Target: YhcG N-terminal domain-containing protein, from bacteria

Target sequence: MEIAHISQEYIQAVKDIKSAILKSRYAAAKQANKELLKLYYSVGGYVSAHSRDGYWGSNAIESIAKGLQQELPGLRGFSARNIKNMRMFYEQWSP

Starting minibinder: MTLKEKFEQKVKEAKENVYVATKEQIEIYKRRRNILLIMLADSDPDEPFRPQAKRLVALLEEVIELKEEAYRRNNQ

Backbone model:
């Protein structure tokens, strides 16, 4: 079985989410860890805008989760299931 | 304003308007609580977001209880 390729349209999403994760990790290392819900809300909003408006294909979130694991080995809390939870968190809590 | 402050403000506003209790509003608060509960269930016990999420769940459960009581009284 070949490793599934991350399509061109998801590469930027992985880069954007990776950047947000690294910025949050740096802040948490120097500050209280009270801002993780803010990170999850932001990731959820990004995912909501791209997946709910029909832009992404059916396995996009799974591909993004795999790409994040490749870019940040040992990353916790960003499984496809958790990213879908972040999307719902944004959607339920946004205005 | 931080995201924590925004979430707590939404809960405070709901408490201030408890006399206005519709079935639709109660379901909104339940959905907000429910997604936090799902995130807690899917996370490791040591994840740093959990204390804030638990606090928000407790506040939402208080709001839901108050609004359900008000709805029941207004519709009996």
């Amino acid at each position: 079985m070949e490793i599934a390729h991350i399509s061109q349209e998801y590469i930027q999403a992985v880069k954007d989410i990776k950047s947000a994760i690294l910025k949050s990790r740096y802040a948490a290392a120097k500050q209280a860890n009270k801002e993780l819900l803010k990170l999850y809300y932001s990731v959820g909003g990004y995912v909501s805008a791209h997946s709910r408006d029909g832009y992404w294909g059916s396995n996009a979130i799974e591909s993004i989760a795999k790409g994040l694991q490749q870019e940040l080995p040992g990353l916790r809390g960003f499984s496809a299931r958790n990213i879908k939870n972040m999307r719902m968190f944004y959607e339920q809590w946004s205005p | 304003m931080t995201l924590k402050e925004k979430f707590e403000q939404k809960v405070k506003e709901a408490k201030e308007n408890v006399y206005v209790a519709t079935k639709e509003q109660i379901e909104i608060y339940k959905r907000r609580r429910n997604i936090l509960l799902i995130m807690l269930a899917d996370s490791d016990p040591d994840e740093p977001f959990r204390p804030q999420a638990k606090r928000l769940v407790a506040l939402l459960e208080e709001v839901i209880e108050l609004k359900e009581e008000a709805y029941r009284r207004n519709n009996q």

Every structure and binding outcome here was predicted by computer, and none was measured in an assay.

## Step 1: F7T + D42Y

In the starting design, the first baseline, F7 on helix 1 rested against the target's Y41, F89 and W93. D42 on helix 2 formed a salt bridge with target R81 and a hydrogen bond with N85.

Computed binding fell sharply, and the variant could not be placed reliably on the target. Losing either the aromatic ring or the charge pair could have been responsible.

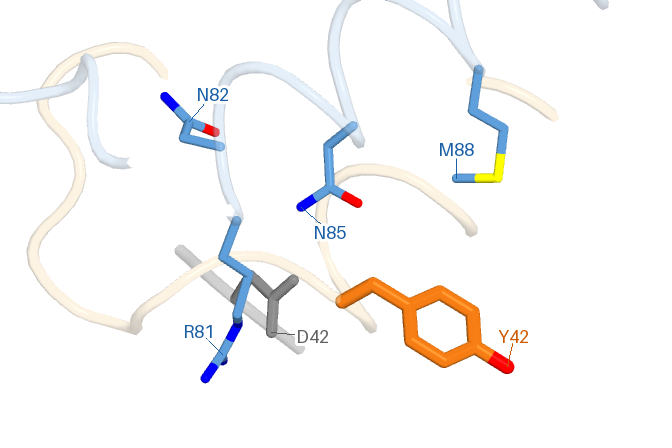
D42Y near target R81, N82, N85 and M88, with the old side chain gray, the new one orange and target residues blue. Dashes in these pictures mark polar contacts in a single prediction; the text counts only contacts that most of the models share.

## Step 2: K10V + I35L

The binder's K10 donated a hydrogen bond to the backbone of target W93, while I35 nestled among N85, M88, F89 and Q92.

This was a much poorer predicted binder, with no trustworthy docking. Valine cannot make lysine's hydrogen bond and leucine branches differently from isoleucine, so either edit may have hurt.

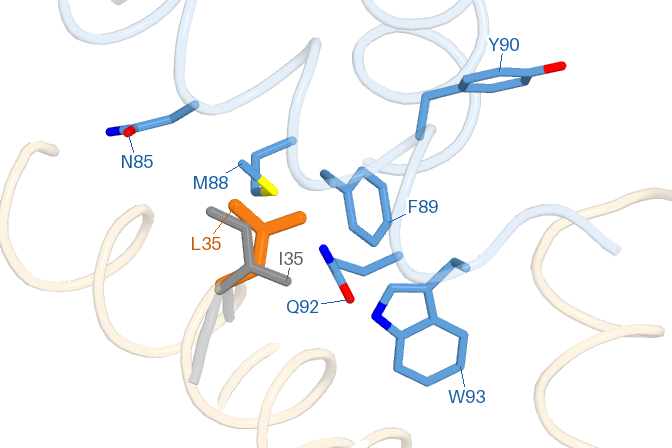
I35L, laid onto the baseline's pose, near target N85, M88, F89, Q92 and W93.

## Step 3: D42N + F49M

Binder D42 paired with target R81, and F49 on helix 3 lay against the target's L36, L37 and Y40.

Computed binding dropped steeply and the complex became uncertain. Asparagine keeps aspartate's shape without its charge, and methionine stays hydrophobic without a flat ring, so rough resemblance was apparently insufficient at one or both sites.

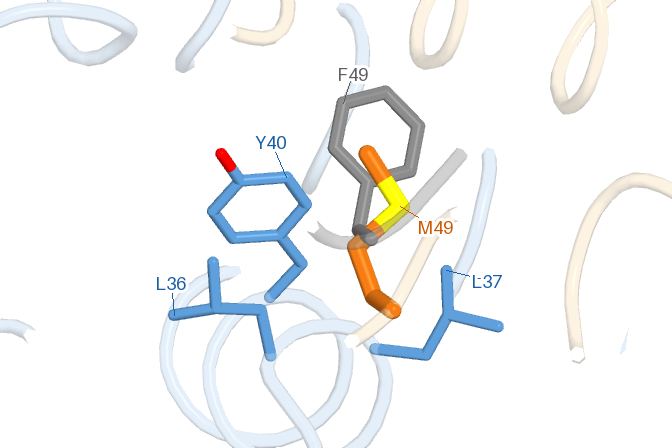
F49M beside target L36, L37 and Y40.

## Step 4: L3W + D42Y

Near the binder's N-terminus, L3 touched target K38 and Y41, while D42 held its salt bridge to R81.

The pair made a far poorer predicted binder with no dependable placement. Losing the acid at 42 was again a suspect, though tryptophan may also have been too bulky.

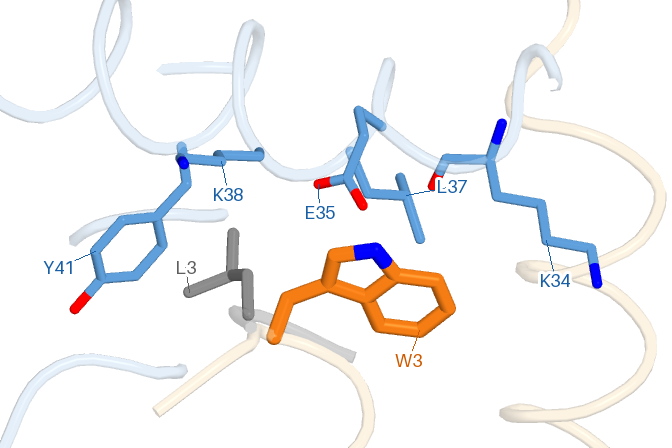
L3W, laid onto the baseline's pose, near target K34, L37, K38 and Y41.

## Step 5: I38L

I38, on the binder's helix 2, only grazed target N85.

Computed binding went down. Leucine made fuller contact with N85, but pressing a hydrocarbon against a polar amide probably offered little. The contacts did not explain the loss itself.

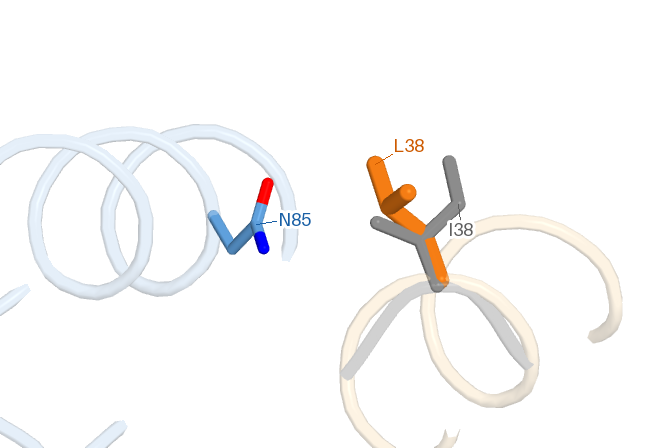
I38L beside target N85.

## Step 6: R32L + I38T

Binder R32 lay along target Q92 and W93, hydrogen bonding to the Q92 backbone and, through its own backbone, to W93. I38 sat at the fringe of N85.

The result was a much poorer predicted binder whose position was unresolved. R32 had more to lose, although the edits were not tested separately.

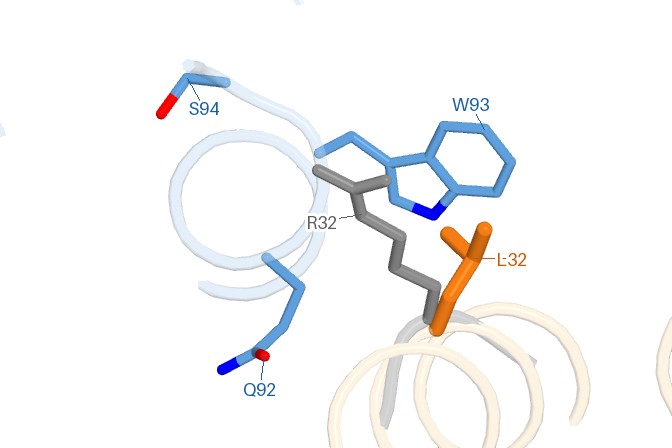
R32L, laid onto the baseline's pose, near target Q92, W93 and S94.

## Step 7: K4F + Q52M

The binder's K4 had no lasting contact with the target, and Q52 on helix 3 leaned on target L37.

Computed binding went up, and this variant became the baseline. M52 lay against target K34, while F4 still had no consistent partner. Elsewhere, binder K10 and R32 gained hydrogen bonds to the backbone of target P95. Methionine may have suited the hydrocarbon stem of K34, or the binder may have settled better overall, but neither edit could be credited alone.

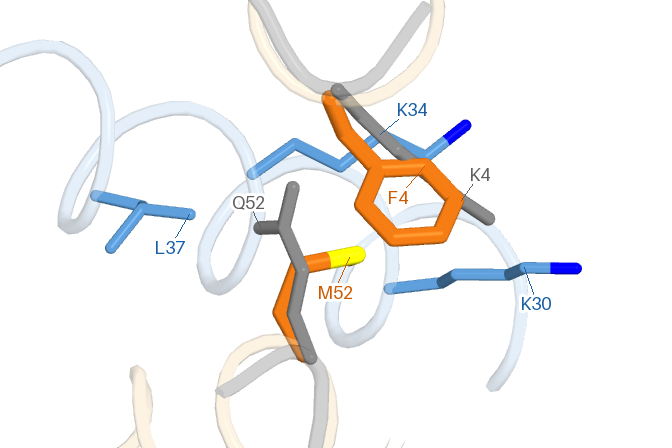
Q52M + K4F with target K30, K34 and L37.

## Step 8: R32V

Besides touching target Q92 and W93, binder R32 now hydrogen bonded to the backbones of both Q92 and P95.

This single edit sent computed binding far down and left no reliable complex. Like leucine in step 6, valine lacks arginine's reach and side-chain hydrogen bond donors, which the target's backbone carbonyls probably needed.

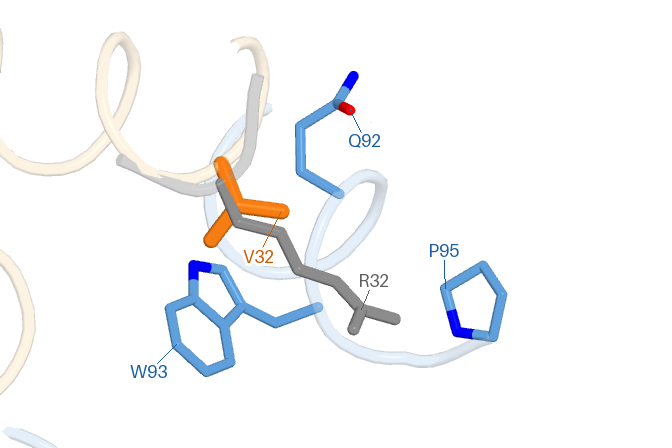
R32V, laid onto the baseline's pose, near target Q92, W93 and P95.

## Step 9: R31E

The neighboring binder arginine, R31, rested against target Q92.

Reversing its charge gave a much poorer predicted binder. E31 hardly reached Q92, binder L3 lost target K38, and K10 lost its hydrogen bonds to W93 and P95. Those distant losses suggested that R31 helped seat the whole binder.

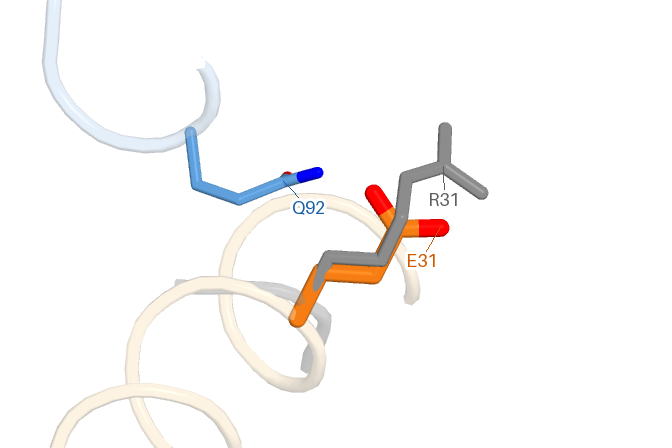
R31E beside target Q92.

## Step 10: E47Y + F49N

E47, in the binder loop before helix 3, brushed target Y40 and G77. F49 covered target L36 and Y40.

Computed binding plunged, with no credible docking. Putting a small polar amide on a hydrophobic patch was a likely cause, consistent with step 3, though the tyrosine may have contributed.

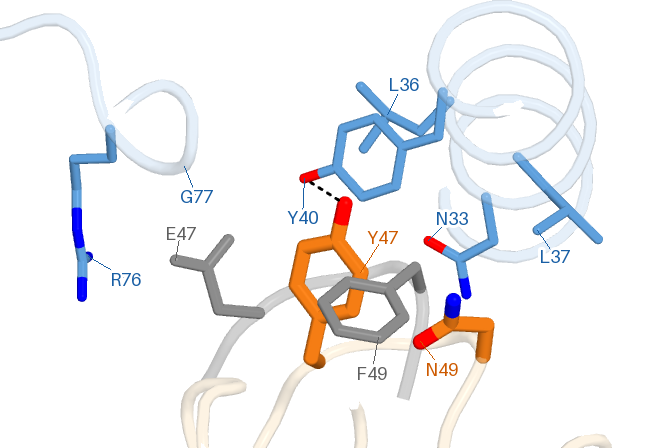
F49N + E47Y near target L36, L37, Y40, R76 and G77.

## Step 11: R31L

This edit put a hydrophobic side chain where binder R31 met target Q92.

The variant was a far poorer predicted binder and could not be positioned with confidence. Since neutral leucine also did badly, step 9 probably reflected the loss of arginine and not just the arrival of an acid.

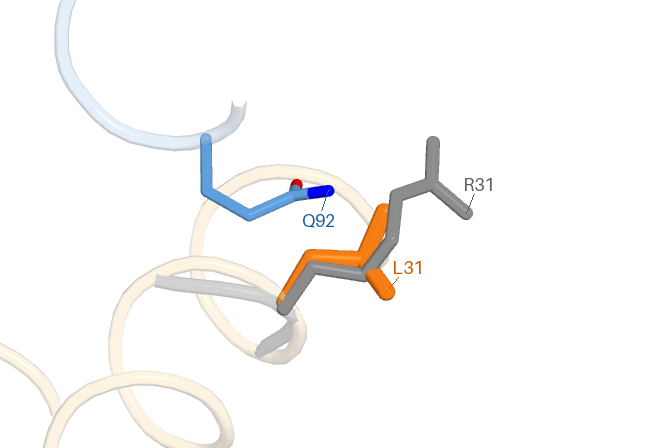
R31L, laid onto the baseline's pose, beside target Q92.

## Step 12: R31N + L36Y

Binder R31 touched target Q92, and the binder's L36 sat against target F89 and W93.

Computed binding decreased greatly, leaving the arrangement uncertain. Tyrosine may have crowded the aromatic patch, but earlier steps suggested that removing R31 could account for the drop by itself.

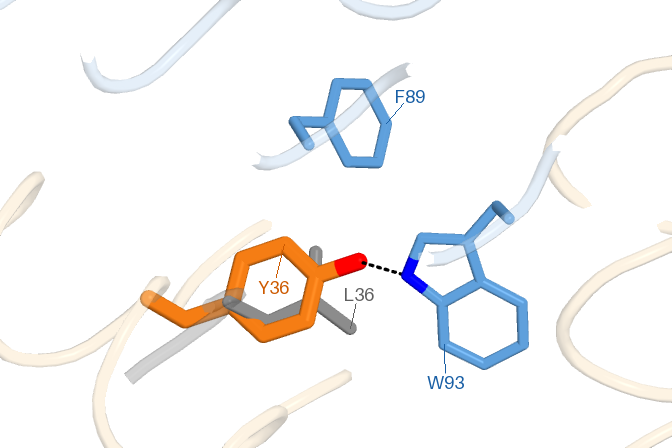
Binder edit L36Y beside target F89 and W93.

## Step 13: E47R + R55K

Binder E47 made only glancing contact with target Y40 and G77, and R55 on helix 3 had no regular target partner.

Together the edits gave a better predicted binder, which became the baseline. R47 hydrogen bonded to Y40 and to the backbone of target R76, lying against that arginine despite their like charges. K55 stayed out of contact, and binder T2 picked up target K34. The new hydrogen bonds plausibly outweighed the repulsion, though a role for K55 could not be excluded.

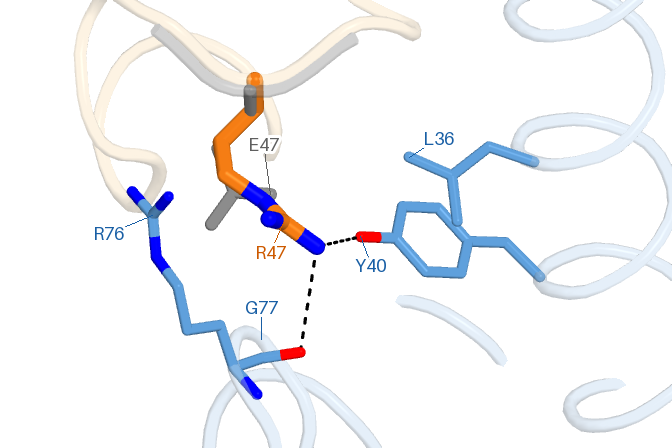
E47R near target L36, Y40, R76 and G77.

## Step 14: E5Y + D42W

Both binder acids formed salt bridges, E5 with target K34 and D42 with R81. D42 also hydrogen bonded to N85.

Computed binding went down heavily. Y5 made no stable contact, and W42 touched R81 without the salt bridge or the bond to N85. Binder R47 also lost its hydrogen bond to R76. Aromatic bulk seemed a poor substitute for charge pairing.

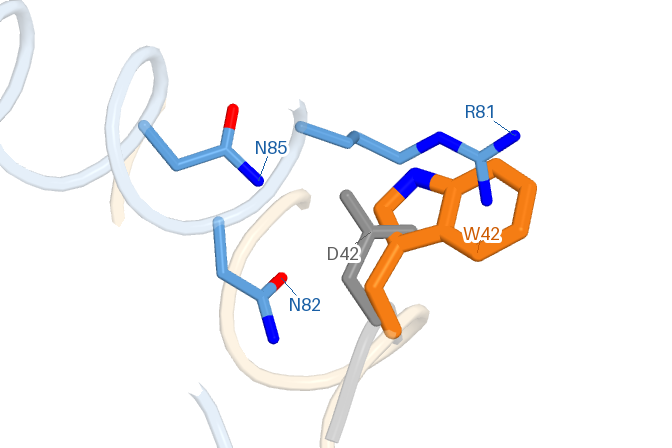
D42W near target R81, N82 and N85.

## Step 15: R31M + I38L

In this baseline, binder R31 hydrogen bonded to target Q92 as well as touching it, while I38 skimmed N85.

A much poorer predicted binder resulted, without a convincing placement. Methionine has length but lacks arginine's charge and donors, and I38L had already been unfavorable alone, so both may have contributed.

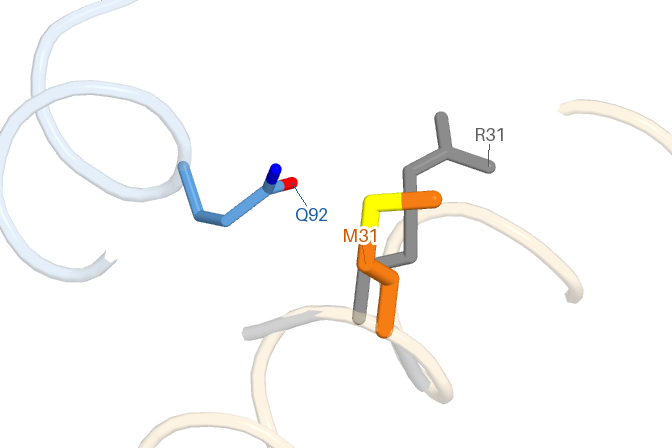
R31M, laid onto the baseline's pose, beside target Q92.

## Step 16: M39Y

M39, on the binder's helix 2, lay against target F89.

Computed binding fell a long way, and no reliable complex emerged. Flexible methionine can mold itself around a ring, whereas a rigid, hydroxyl-tipped tyrosine probably did not fit the space.

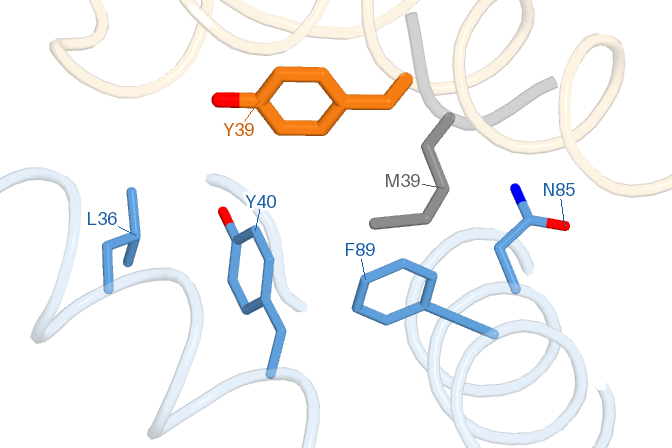
M39Y near target L36, Y40, N85 and F89.

## Step 17: R47D

Binder R47 hydrogen bonded to target Y40 and the R76 backbone, with its positive charge close to that of R76.

Aspartate made a better predicted binder, and the edit was kept. D47 retained a hydrogen bond to Y40 and gave up the R76 contacts. Binder F7 and F49 both gained target L37, while F49 left target L36. Keeping the Y40 bond without the repulsion was the likely benefit. The original glutamate had the same charge but never established that bond, suggesting that geometry mattered too.

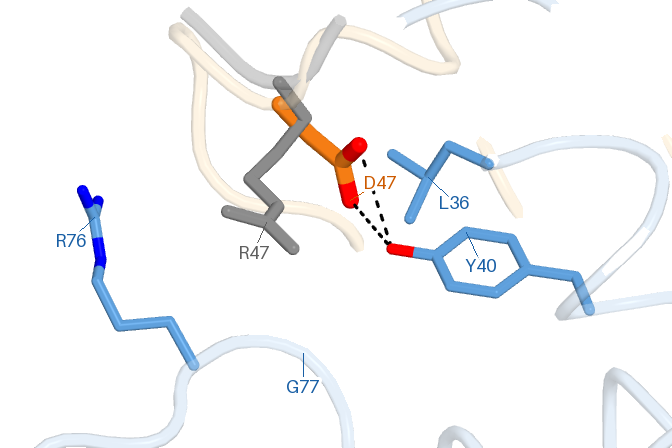
R47D near target L36, Y40, R76 and G77.

## The final design

The best design came from step 17 and carried K4F + E47D + Q52M + R55K relative to the start. It was a far better predicted binder, with a confidently modelled interface in which F4 now touched target L37.

Final sequence: MTLFEKFEQKVKEAKENVYVATKEQIEIYKRRRNILLIMLADSDPDDPFRPMAKKLVALLEEVIELKEEAYRRNNQ

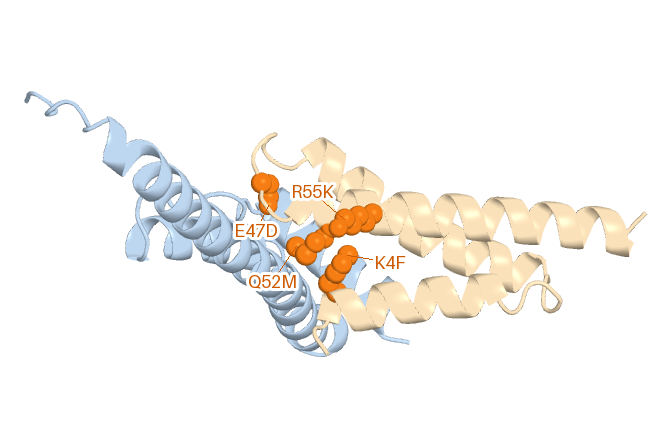
The final complex, with the target pale blue, the binder pale orange and side chains that differ from the start as orange spheres.

## What this target wants

The predictions favor hydrophobic cover for the target's L37, Y40, Y41, F89 and W93. The binder supplied it with rings at F7 and F49 and aliphatic side chains at L3, I35, L36, M39 and M52. They disfavor tyrosine at 39, and paired edits suggest caution about removing either ring or enlarging 3 or 36.

Around target Q92, W93 and P95, the predictions favor long, positive hydrogen bond donors: binder R31, R32 and K10. The evidence was strongest for the arginines, where even single replacements sharply lowered computed binding.

Opposite the target's K34, R76 and R81, they favor acids, namely binder E5, D44, D46 and D42. Every variant that replaced D42 fared much worse, though always alongside another edit, and D44 and D46 went untested. At binder 47, they favor a hydrogen bond to target Y40, preferably from aspartate, which avoids placing a positive charge beside R76.